# Designing a nanobody against a DnaA C-terminal domain protein

The target was the chromosomal replication initiator DnaA C-terminal domain-containing protein.

Target sequence: MCKADIFNEIIQVVSRETEIAPKVILSGSKEAEVVDARYLLVYFLFKEGFYPSQIASLVGKTKRAVNYMLSNFSSRVRCGKMMGIYRERIGNELGKN

Starting nanobody, numbered sequentially along the chain: QLQLVESGGGLVQAGGSMRLSCAASGTISDYLMGWHRQAPGKQRELVARIFVEYGVYDDSVKGRFTISRDNTKNTVYLQMNSLKVEDTAVYYCAANSLGGSLDDVSEVEYWGQGTQVTVSS

Backbone model:
């Protein structure tokens, strides 16, 4: 699958599970539920082989911001009960492929 | 080397509509594509970008402009509705392979030559 197809699959699954529309995930919104969806998008893109610079260009952030998000993802999952649930649901859905 | 050629610009009355096209010389499916504009005396700014089918817009054009792409024709479009005098600018098509930001004009890999859009009151 090309990068476009992988990106599309991931953002669609994140959107469906978090109930945040793709355009809102990719926006500059700072609402907590949107920020959580964006963290999940960044995490799964990285897990599926996107480099931090590529993720940065896709989500409209700097490479430094993406690296920060990746390094803090585990902490957000530990502290946010819904984040752990979303990570497991999204991971299971992507693993069906 | 990807080449980008814009078309569709011109003169339009305020409140009117116009569609810009950007024809690429090669496959664009894995490129981040975008439209920038530069008004007289202002810096070039990102208006809209698209990857796959997901468009992202500057707040000044949300609800009025729509970016889209047709990968089979290697073409990107900007549909501009409810045009305002403030939208008067040279509009540039831009493309980056993944890894470069379209928000930072110094990171843009490929530019078109631009097409003038003039909105008269």
């Amino acid at each position: 699958m090309c990068k476009a197809d992988i990106f599309n699959e991931i953002i669609q699954v994140v959107s469906r599970e978090t109930e945040i529309a793709p355009k809102v995930i990719l926006s500059g919104s700072k609402e907590a539920e949107v920020v959580d969806a964006r963290y999940l998008l960044v995490y799964f893109l990285f897990k599926e082989g996107f480099y931090p610079s590529q993720i940065a260009s896709l989500v409209g952030k700097t490479k430094r911001a993406v690296n920060y998000m990746l390094s803090n993802f585990s902490s957000r999952v530990r502290c946010g009960k819904m984040m752990g649930i979303y990570r497991e649901r999204i991971g299971n859905e992507l693993g069906k492929n | 080397q990807l080449q980008l050629v814009e078309s569709g610009g011109g003169l339009v009355q305020a409140g009117g509509s116009m569609r810009l096209s950007c024809a690429a010389s090669g496959t664009i499916s894995d490129y981040l594509m975008g439209w920038h504009r530069q008004a007289p005396g202002k810096q070039r700014e990102l208006v809209a970008r698209i990857f796959v089918e997901y468009g992202v817009y500057d707040d000044s054009v949300k609800g009025r402009f729509t970016i889209s792409r047709d990968n089979t024709k290697n073409t990107v479009y900007l549909q501009m509705n409810s045009l305002k005098v403030e939208d008067t600018a040279v509009y540039y098509c831009a493309a980056n392979s993944l890894g470069g930001s379209l928000d930072d004009v110094s990171e843009v890999e490929y530019w078109g030559q631009g097409t003038q859009v003039t909105v008269s009151s």

All structures and effects on binding were computed, and none was measured.

## Round 1: V56A+G99L

V56A+G99L, in CDR2 and CDR3, was predicted to diminish binding sharply relative to the starting design, which remained the reference. Binder V56 had rested against target L26, and the backbone of binder G99 had hydrogen-bonded to target S57. The mutant could not be placed reliably on the target, and this round alone could not separate the two mutations.

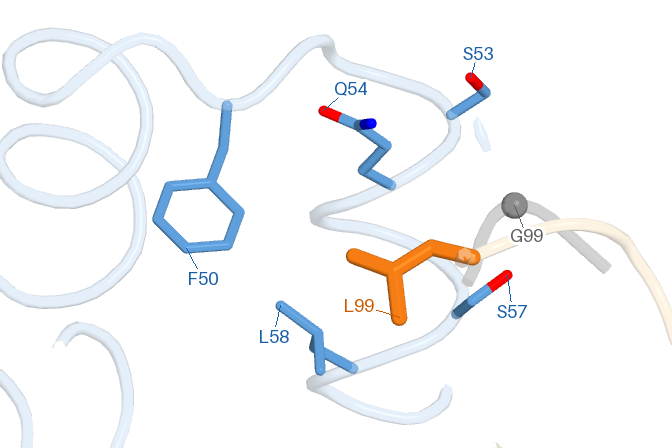
G99L near target Q54, S57 and L58, with the old side chain in gray, the new one in orange and target residues in blue. Here and below, any dashes link polar atoms that lie close in one sampled model; the text goes by what most predictions agree on, which may be fewer bonds.

## Round 2: V56A

V56A alone was also expected to reduce affinity greatly. No dependable binding mode emerged, possibly because alanine was too short to replace valine's hydrophobic contact with target L26. This mutation could account for the previous result, leaving the effect of G99L unknown.

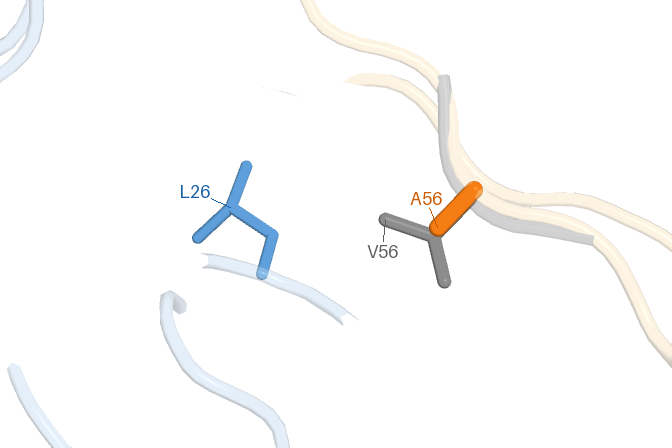
V56A beside target L26, overlaid on the reference pose.

## Round 3: L98M

In CDR3, L98M was predicted to be strongly deleterious. Leucine had packed against target K3, Q54 and L58, whereas the methionine variant had no well-defined placement. Both side chains are hydrophobic, so methionine's unbranched shape or greater flexibility may have been responsible.

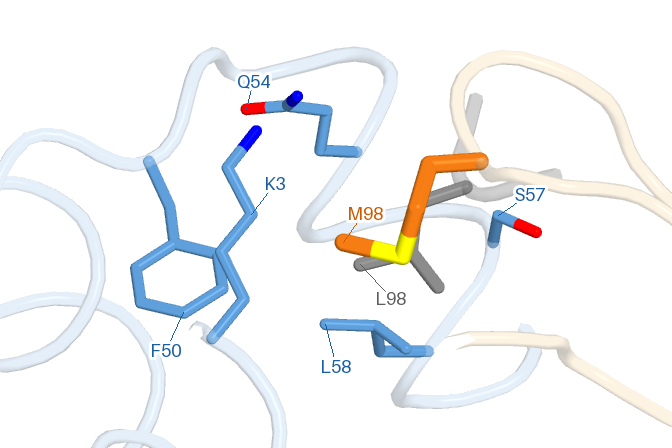
L98M with target K3, Q54 and L58.

## Round 4: V52W+G99S

With V52W+G99S, predicted binding was much reduced. Binder V52, in CDR2, had lain against A4 and N8 on the target's first helix, while binder G99 had bonded to target S57. The new complex was too uncertain to interpret. Tryptophan may have crowded the helix, or serine may have disturbed a loop shape that relied on glycine.

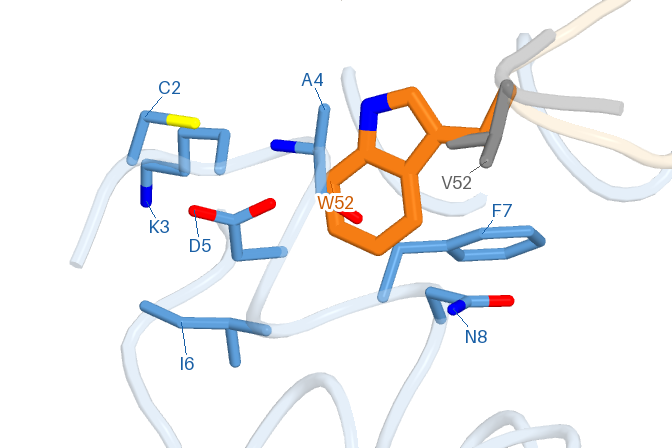
V52W near target A4 and N8, superimposed on the reference pose.

## Round 5: S29Y

The CDR1 mutation S29Y was predicted to boost binding. Serine had only grazed target A4, but tyrosine packed against target C2, A4 and D5 and hydrogen-bonded to D5. Its ring probably covered surface at the start of the helix that serine could not reach. This design became the reference.

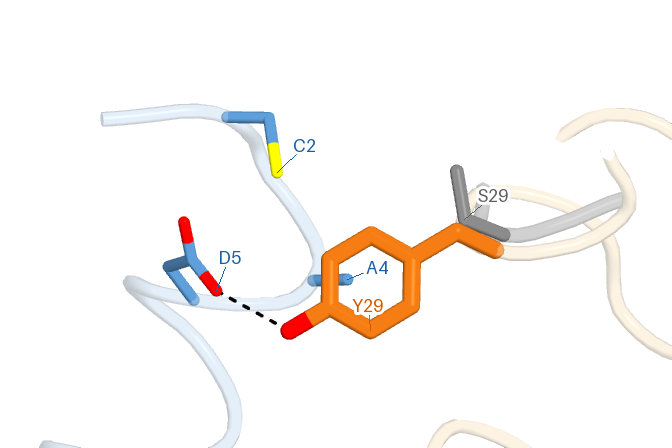
S29Y beside target C2, A4 and D5.

## Round 6: F51L

A large drop in affinity was expected from F51L in CDR2. Phenylalanine had contacted target A4, F7 and L58, a hydrophobic patch joining distant parts of the chain. With leucine, the nanobody found no convincing position, suggesting that a smaller, nonaromatic side chain could not span this patch.

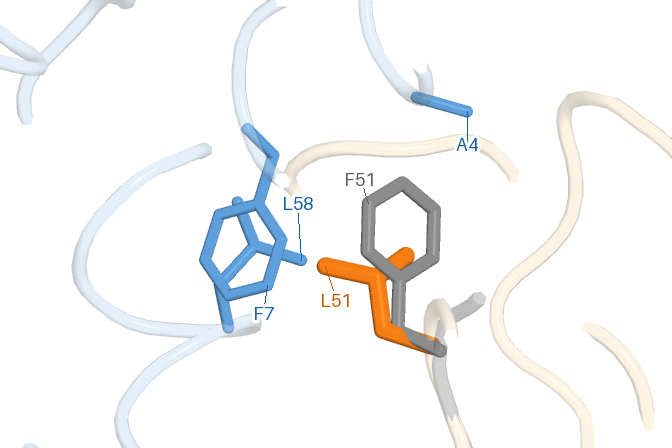
F51L with target A4, F7 and L58, overlaid on the reference pose.

## Round 7: Y29L

Predicted binding was essentially unchanged by Y29L. Leucine retained the packing against target C2 and A4 but lost both the packing and the hydrogen bond with target D5. Covering C2 and A4 therefore seemed to matter more than the polar contact. The reference kept Y29.

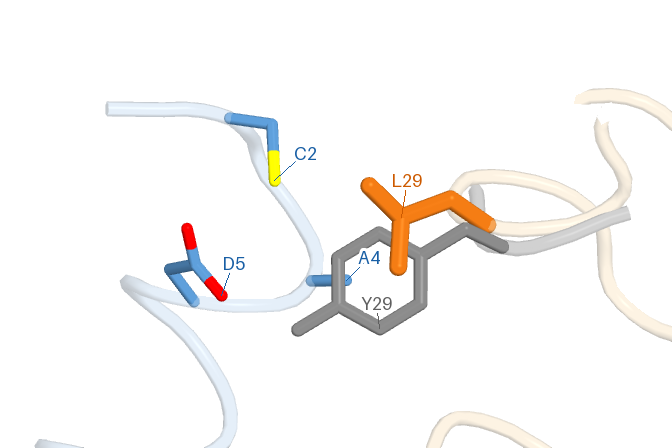
Y29L next to target C2, A4 and D5.

## Round 8: V52M+Y54L

The CDR2 pair V52M+Y54L was predicted to diminish binding severely. Binder Y54 had nestled among target F7, N8, I11, P22 and L26, with hydrogen bonds to N8 and Q12, and binder V52 had touched target A4 and N8. The mutant gave no trustworthy complex. Losing tyrosine's ring and hydroxyl was a plausible cause, although V52M could also have contributed.

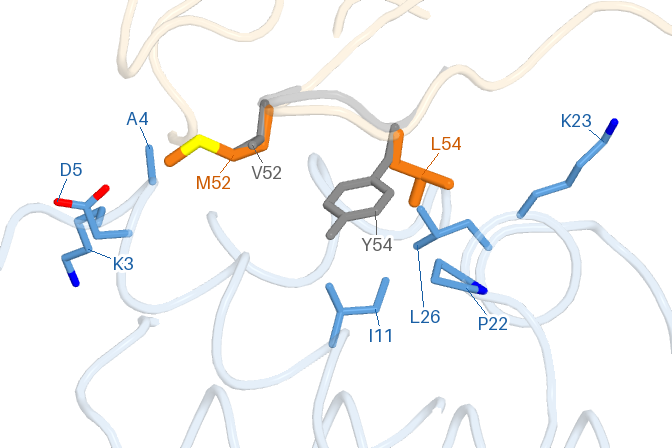
V52M+Y54L near target A4, I11, P22 and L26, laid onto the reference pose.

## Round 9: Y54H

Y54H was expected to reduce affinity substantially. The binding mode became uncertain even though histidine is aromatic and can form hydrogen bonds. Its shorter side chain may have been unable to cover the target's hydrophobic surface while also reaching target N8 and Q12.

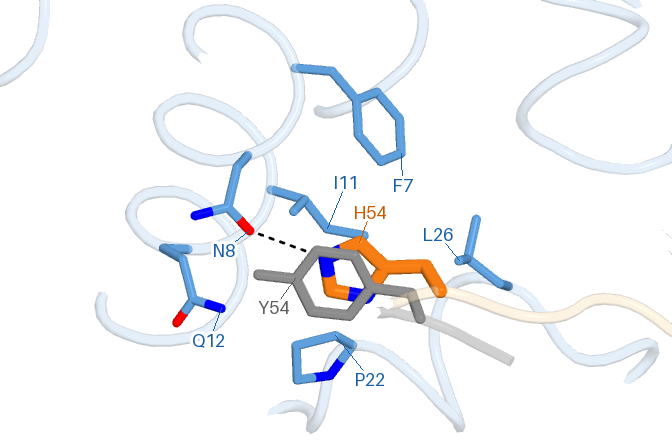
Y54H among target F7, N8, I11, Q12, P22 and L26.

## Round 10: F51Y+L98H

F51Y+L98H was expected to enhance affinity greatly. Binder Y51 preserved the contacts with target A4, F7 and L58, added packing against target K3, and hydrogen-bonded to the A4 backbone. Binder H98 still touched K3 but exchanged leucine's packing against target Q54 and L58 for a hydrogen bond from its own backbone to Q54.

Elsewhere, binder D30 and S101 gained packing against target A4 and S53, respectively, and binder L32 shifted from target S57 to L58. Binder Y29 stopped packing against target D5 while keeping its hydrogen bond, and binder R49 lost its bond to the target L58 backbone.

Adding a hydroxyl to an already well-packed ring offered a reasonable explanation, but neither mutation was tested alone, so the gain belonged to the pair. Both joined S29Y in the new reference.

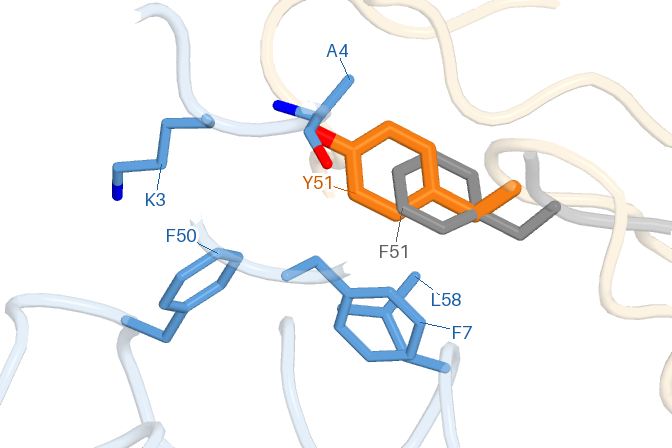
F51Y with target K3, A4, F7 and L58.

## Round 11: L102D

L102D, in CDR3, was predicted to be highly deleterious. The leucine backbone had hydrogen-bonded to target S57, which aspartate merely brushed. Binder R49 gained packing against S57, but binder D30, V56 and H98 lost theirs against target A4, L26 and K3, respectively. The charged side chain may have altered the loop and shifted how the whole nanobody sat.

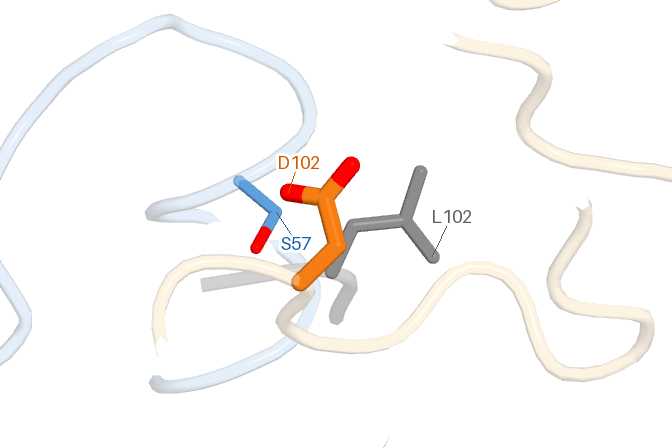
L102D beside target S57.

## Round 12: H98Y+S101E

Predicted binding fell steeply with H98Y+S101E. Binder Y98 still touched target K3 but lacked the backbone hydrogen bond to target Q54. Binder S101 had packed against target S53 and bonded to its backbone, whereas glutamate only skimmed target S53, S57 and K63. Binder D103 also lost its packing and hydrogen bond with S57. The larger residues may have kept CDR3 from lying close to this helix, though their separate effects were unresolved.

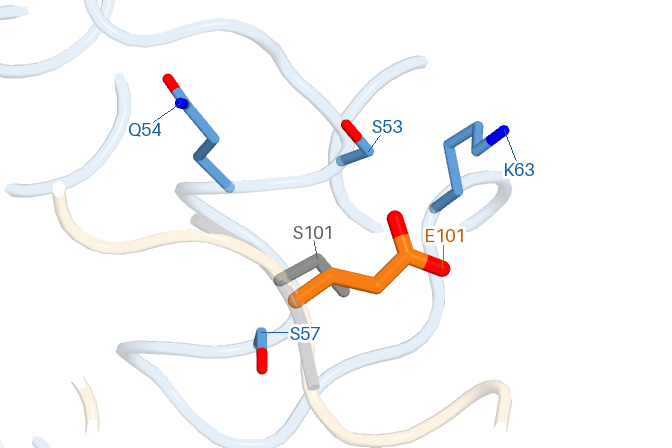
S101E near target S53, S57 and K63.

## Round 13: Y29I

Y29I was predicted to diminish binding greatly. Isoleucine made only glancing contact with target A4, giving up tyrosine's packing against target C2 and A4 and its bond to D5. Binder D30 gained a hydrogen bond to the target K3 backbone, but binder D30, Y51 and V56 each lost some packing. Leucine had been tolerated here, so branching close to the backbone may have been the problem, although leucine was tested in an earlier reference.

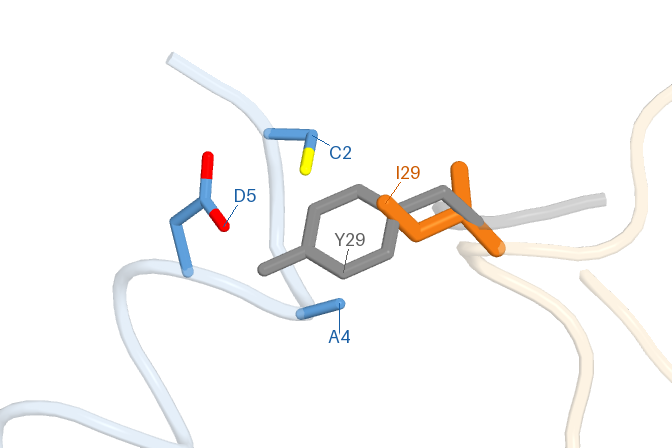
Y29I with target C2, A4 and D5.

## Round 14: Y54M

For Y54M, the expected affinity was far lower. Tyrosine's extensive contacts gave way to an unreliable placement. Methionine offered hydrophobic bulk without a ring or hydroxyl, and together with the histidine and leucine variants it suggested that this site depended on tyrosine's combination of shape, reach and hydrogen bonding.

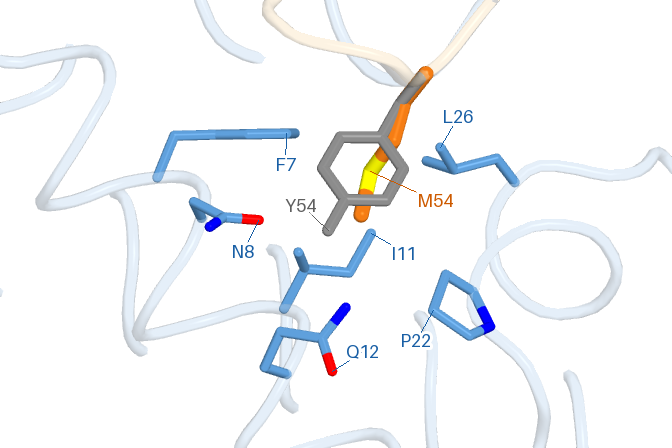
Y54M among target F7, N8, I11, Q12, P22 and L26, overlaid on the reference pose.

## Round 15: Y29N+L102E

Y29N+L102E was predicted to be very deleterious. Binder N29 scarcely reached target A4 and lost the contacts with target C2 and D5, much like the original serine. Binder E102 kept its backbone bond to target S57, and binder R49 gained packing there, but binder D103 lost its bond to that residue. Binder D30 and H98 also lost packing. Either mutation, or both, could have caused the decline.

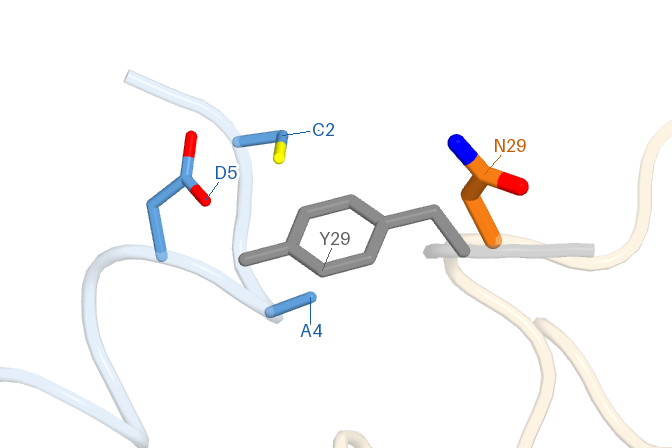
Y29N beside target C2, A4 and D5.

## Round 16: Y51Q

After Y51Q, predicted binding was severely reduced. Tyrosine had packed against target K3, A4, F7 and L58 and bonded to the A4 backbone, but glutamine yielded no credible complex. Like F51L, this pointed to a need for an aromatic ring that hydrogen-bonding capacity alone could not meet.

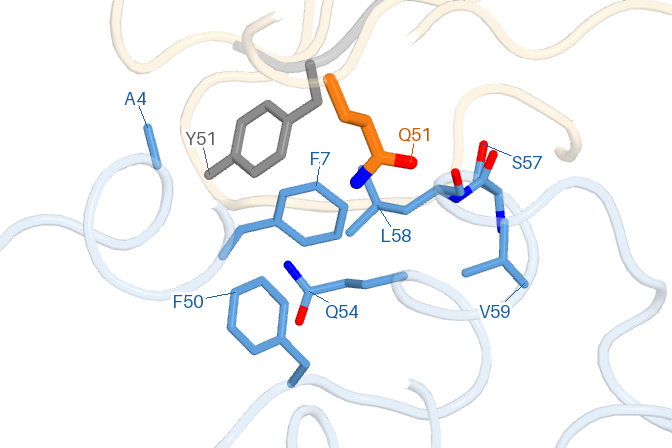
Y51Q near target A4, F7 and L58, superimposed on the reference pose.

## Round 17: H98W

H98W was expected to reduce affinity sharply. Tryptophan kept the contact with target K3 and reached the target's own Y51, but the backbone bond to target Q54 disappeared, as did binder D103's contacts with target S57. The same losses had accompanied H98Y+S101E, suggesting that a larger ring here displaced CDR3.

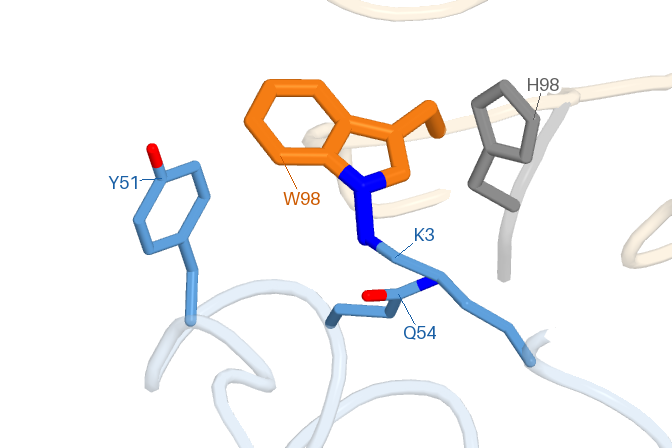
H98W with target K3, Y51 and Q54, with the reference binder laid onto the new pose.

## Round 18: V56A

Applied to the current reference, V56A was again predicted to be strongly deleterious. Valine had by now contacted both L26 and V59 of the target, whereas alanine made no consistent contact. Binder Y29 regained packing against target D5, but binder L32 and Y51 lost theirs against target L58 and K3, respectively. As in round 2, alanine seemed too small, and the reference was retained.

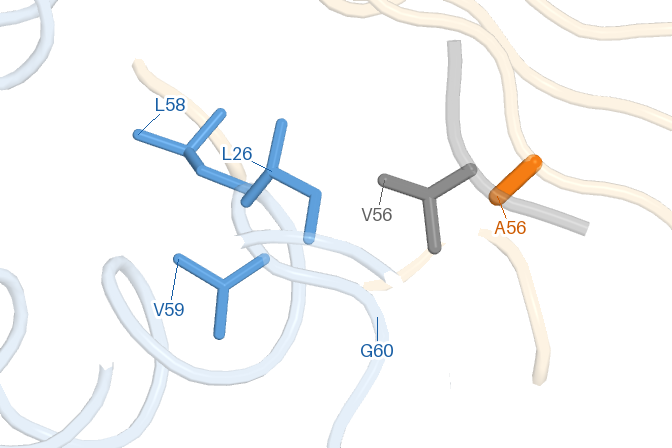
V56A near target L26 and V59.

## What the predictions favored

The best design was the reference from round 10, S29Y+F51Y+L98H, with predicted binding far better than that of the start.

Its sequence: QLQLVESGGGLVQAGGSMRLSCAASGTIYDYLMGWHRQAPGKQRELVARIYVEYGVYDDSVKGRFTISRDNTKNTVYLQMNSLKVEDTAVYYCAANSHGGSLDDVSEVEYWGQGTQVTVSS

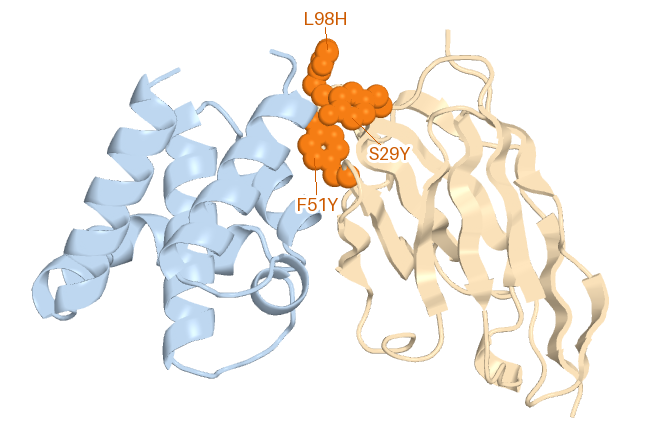
The whole final complex, with the target in pale blue, the binder in pale orange and the side chains changed by S29Y+F51Y+L98H as orange spheres.

In this confidently modelled interface, CDR2 appeared to supply the core. The predictions favored an aromatic ring at binder position 51 against target A4, F7 and L58, with tyrosine also bonding to the A4 backbone. They favored tyrosine at 54 to cover hydrophobic surface and bond to target N8 and Q12, and valine at 56 to reach target L26 and V59. Binder V52 lay against target A4 and N8, although it was never changed alone.

In CDR1, position 29 was best served by a side chain that covered target C2 and A4, as tyrosine did and as leucine did in an earlier reference. In CDR3, the favored arrangement placed binder H98, S101, L102 and D103 along target S53, Q54 and S57, largely through hydrogen bonds involving backbone atoms. Histidine at 98 was supported only in combination with F51Y.

The predictions argued against removing the ring at binder position 51, replacing Y54, shrinking V56, or putting isoleucine at 29 and methionine or tryptophan at 98. Every variant with an acidic residue at 101 or 102 also fared poorly, though only L102D was tested alone. Since even conservative swaps were often costly, the predictions favored a close match of side-chain shape as well as chemistry.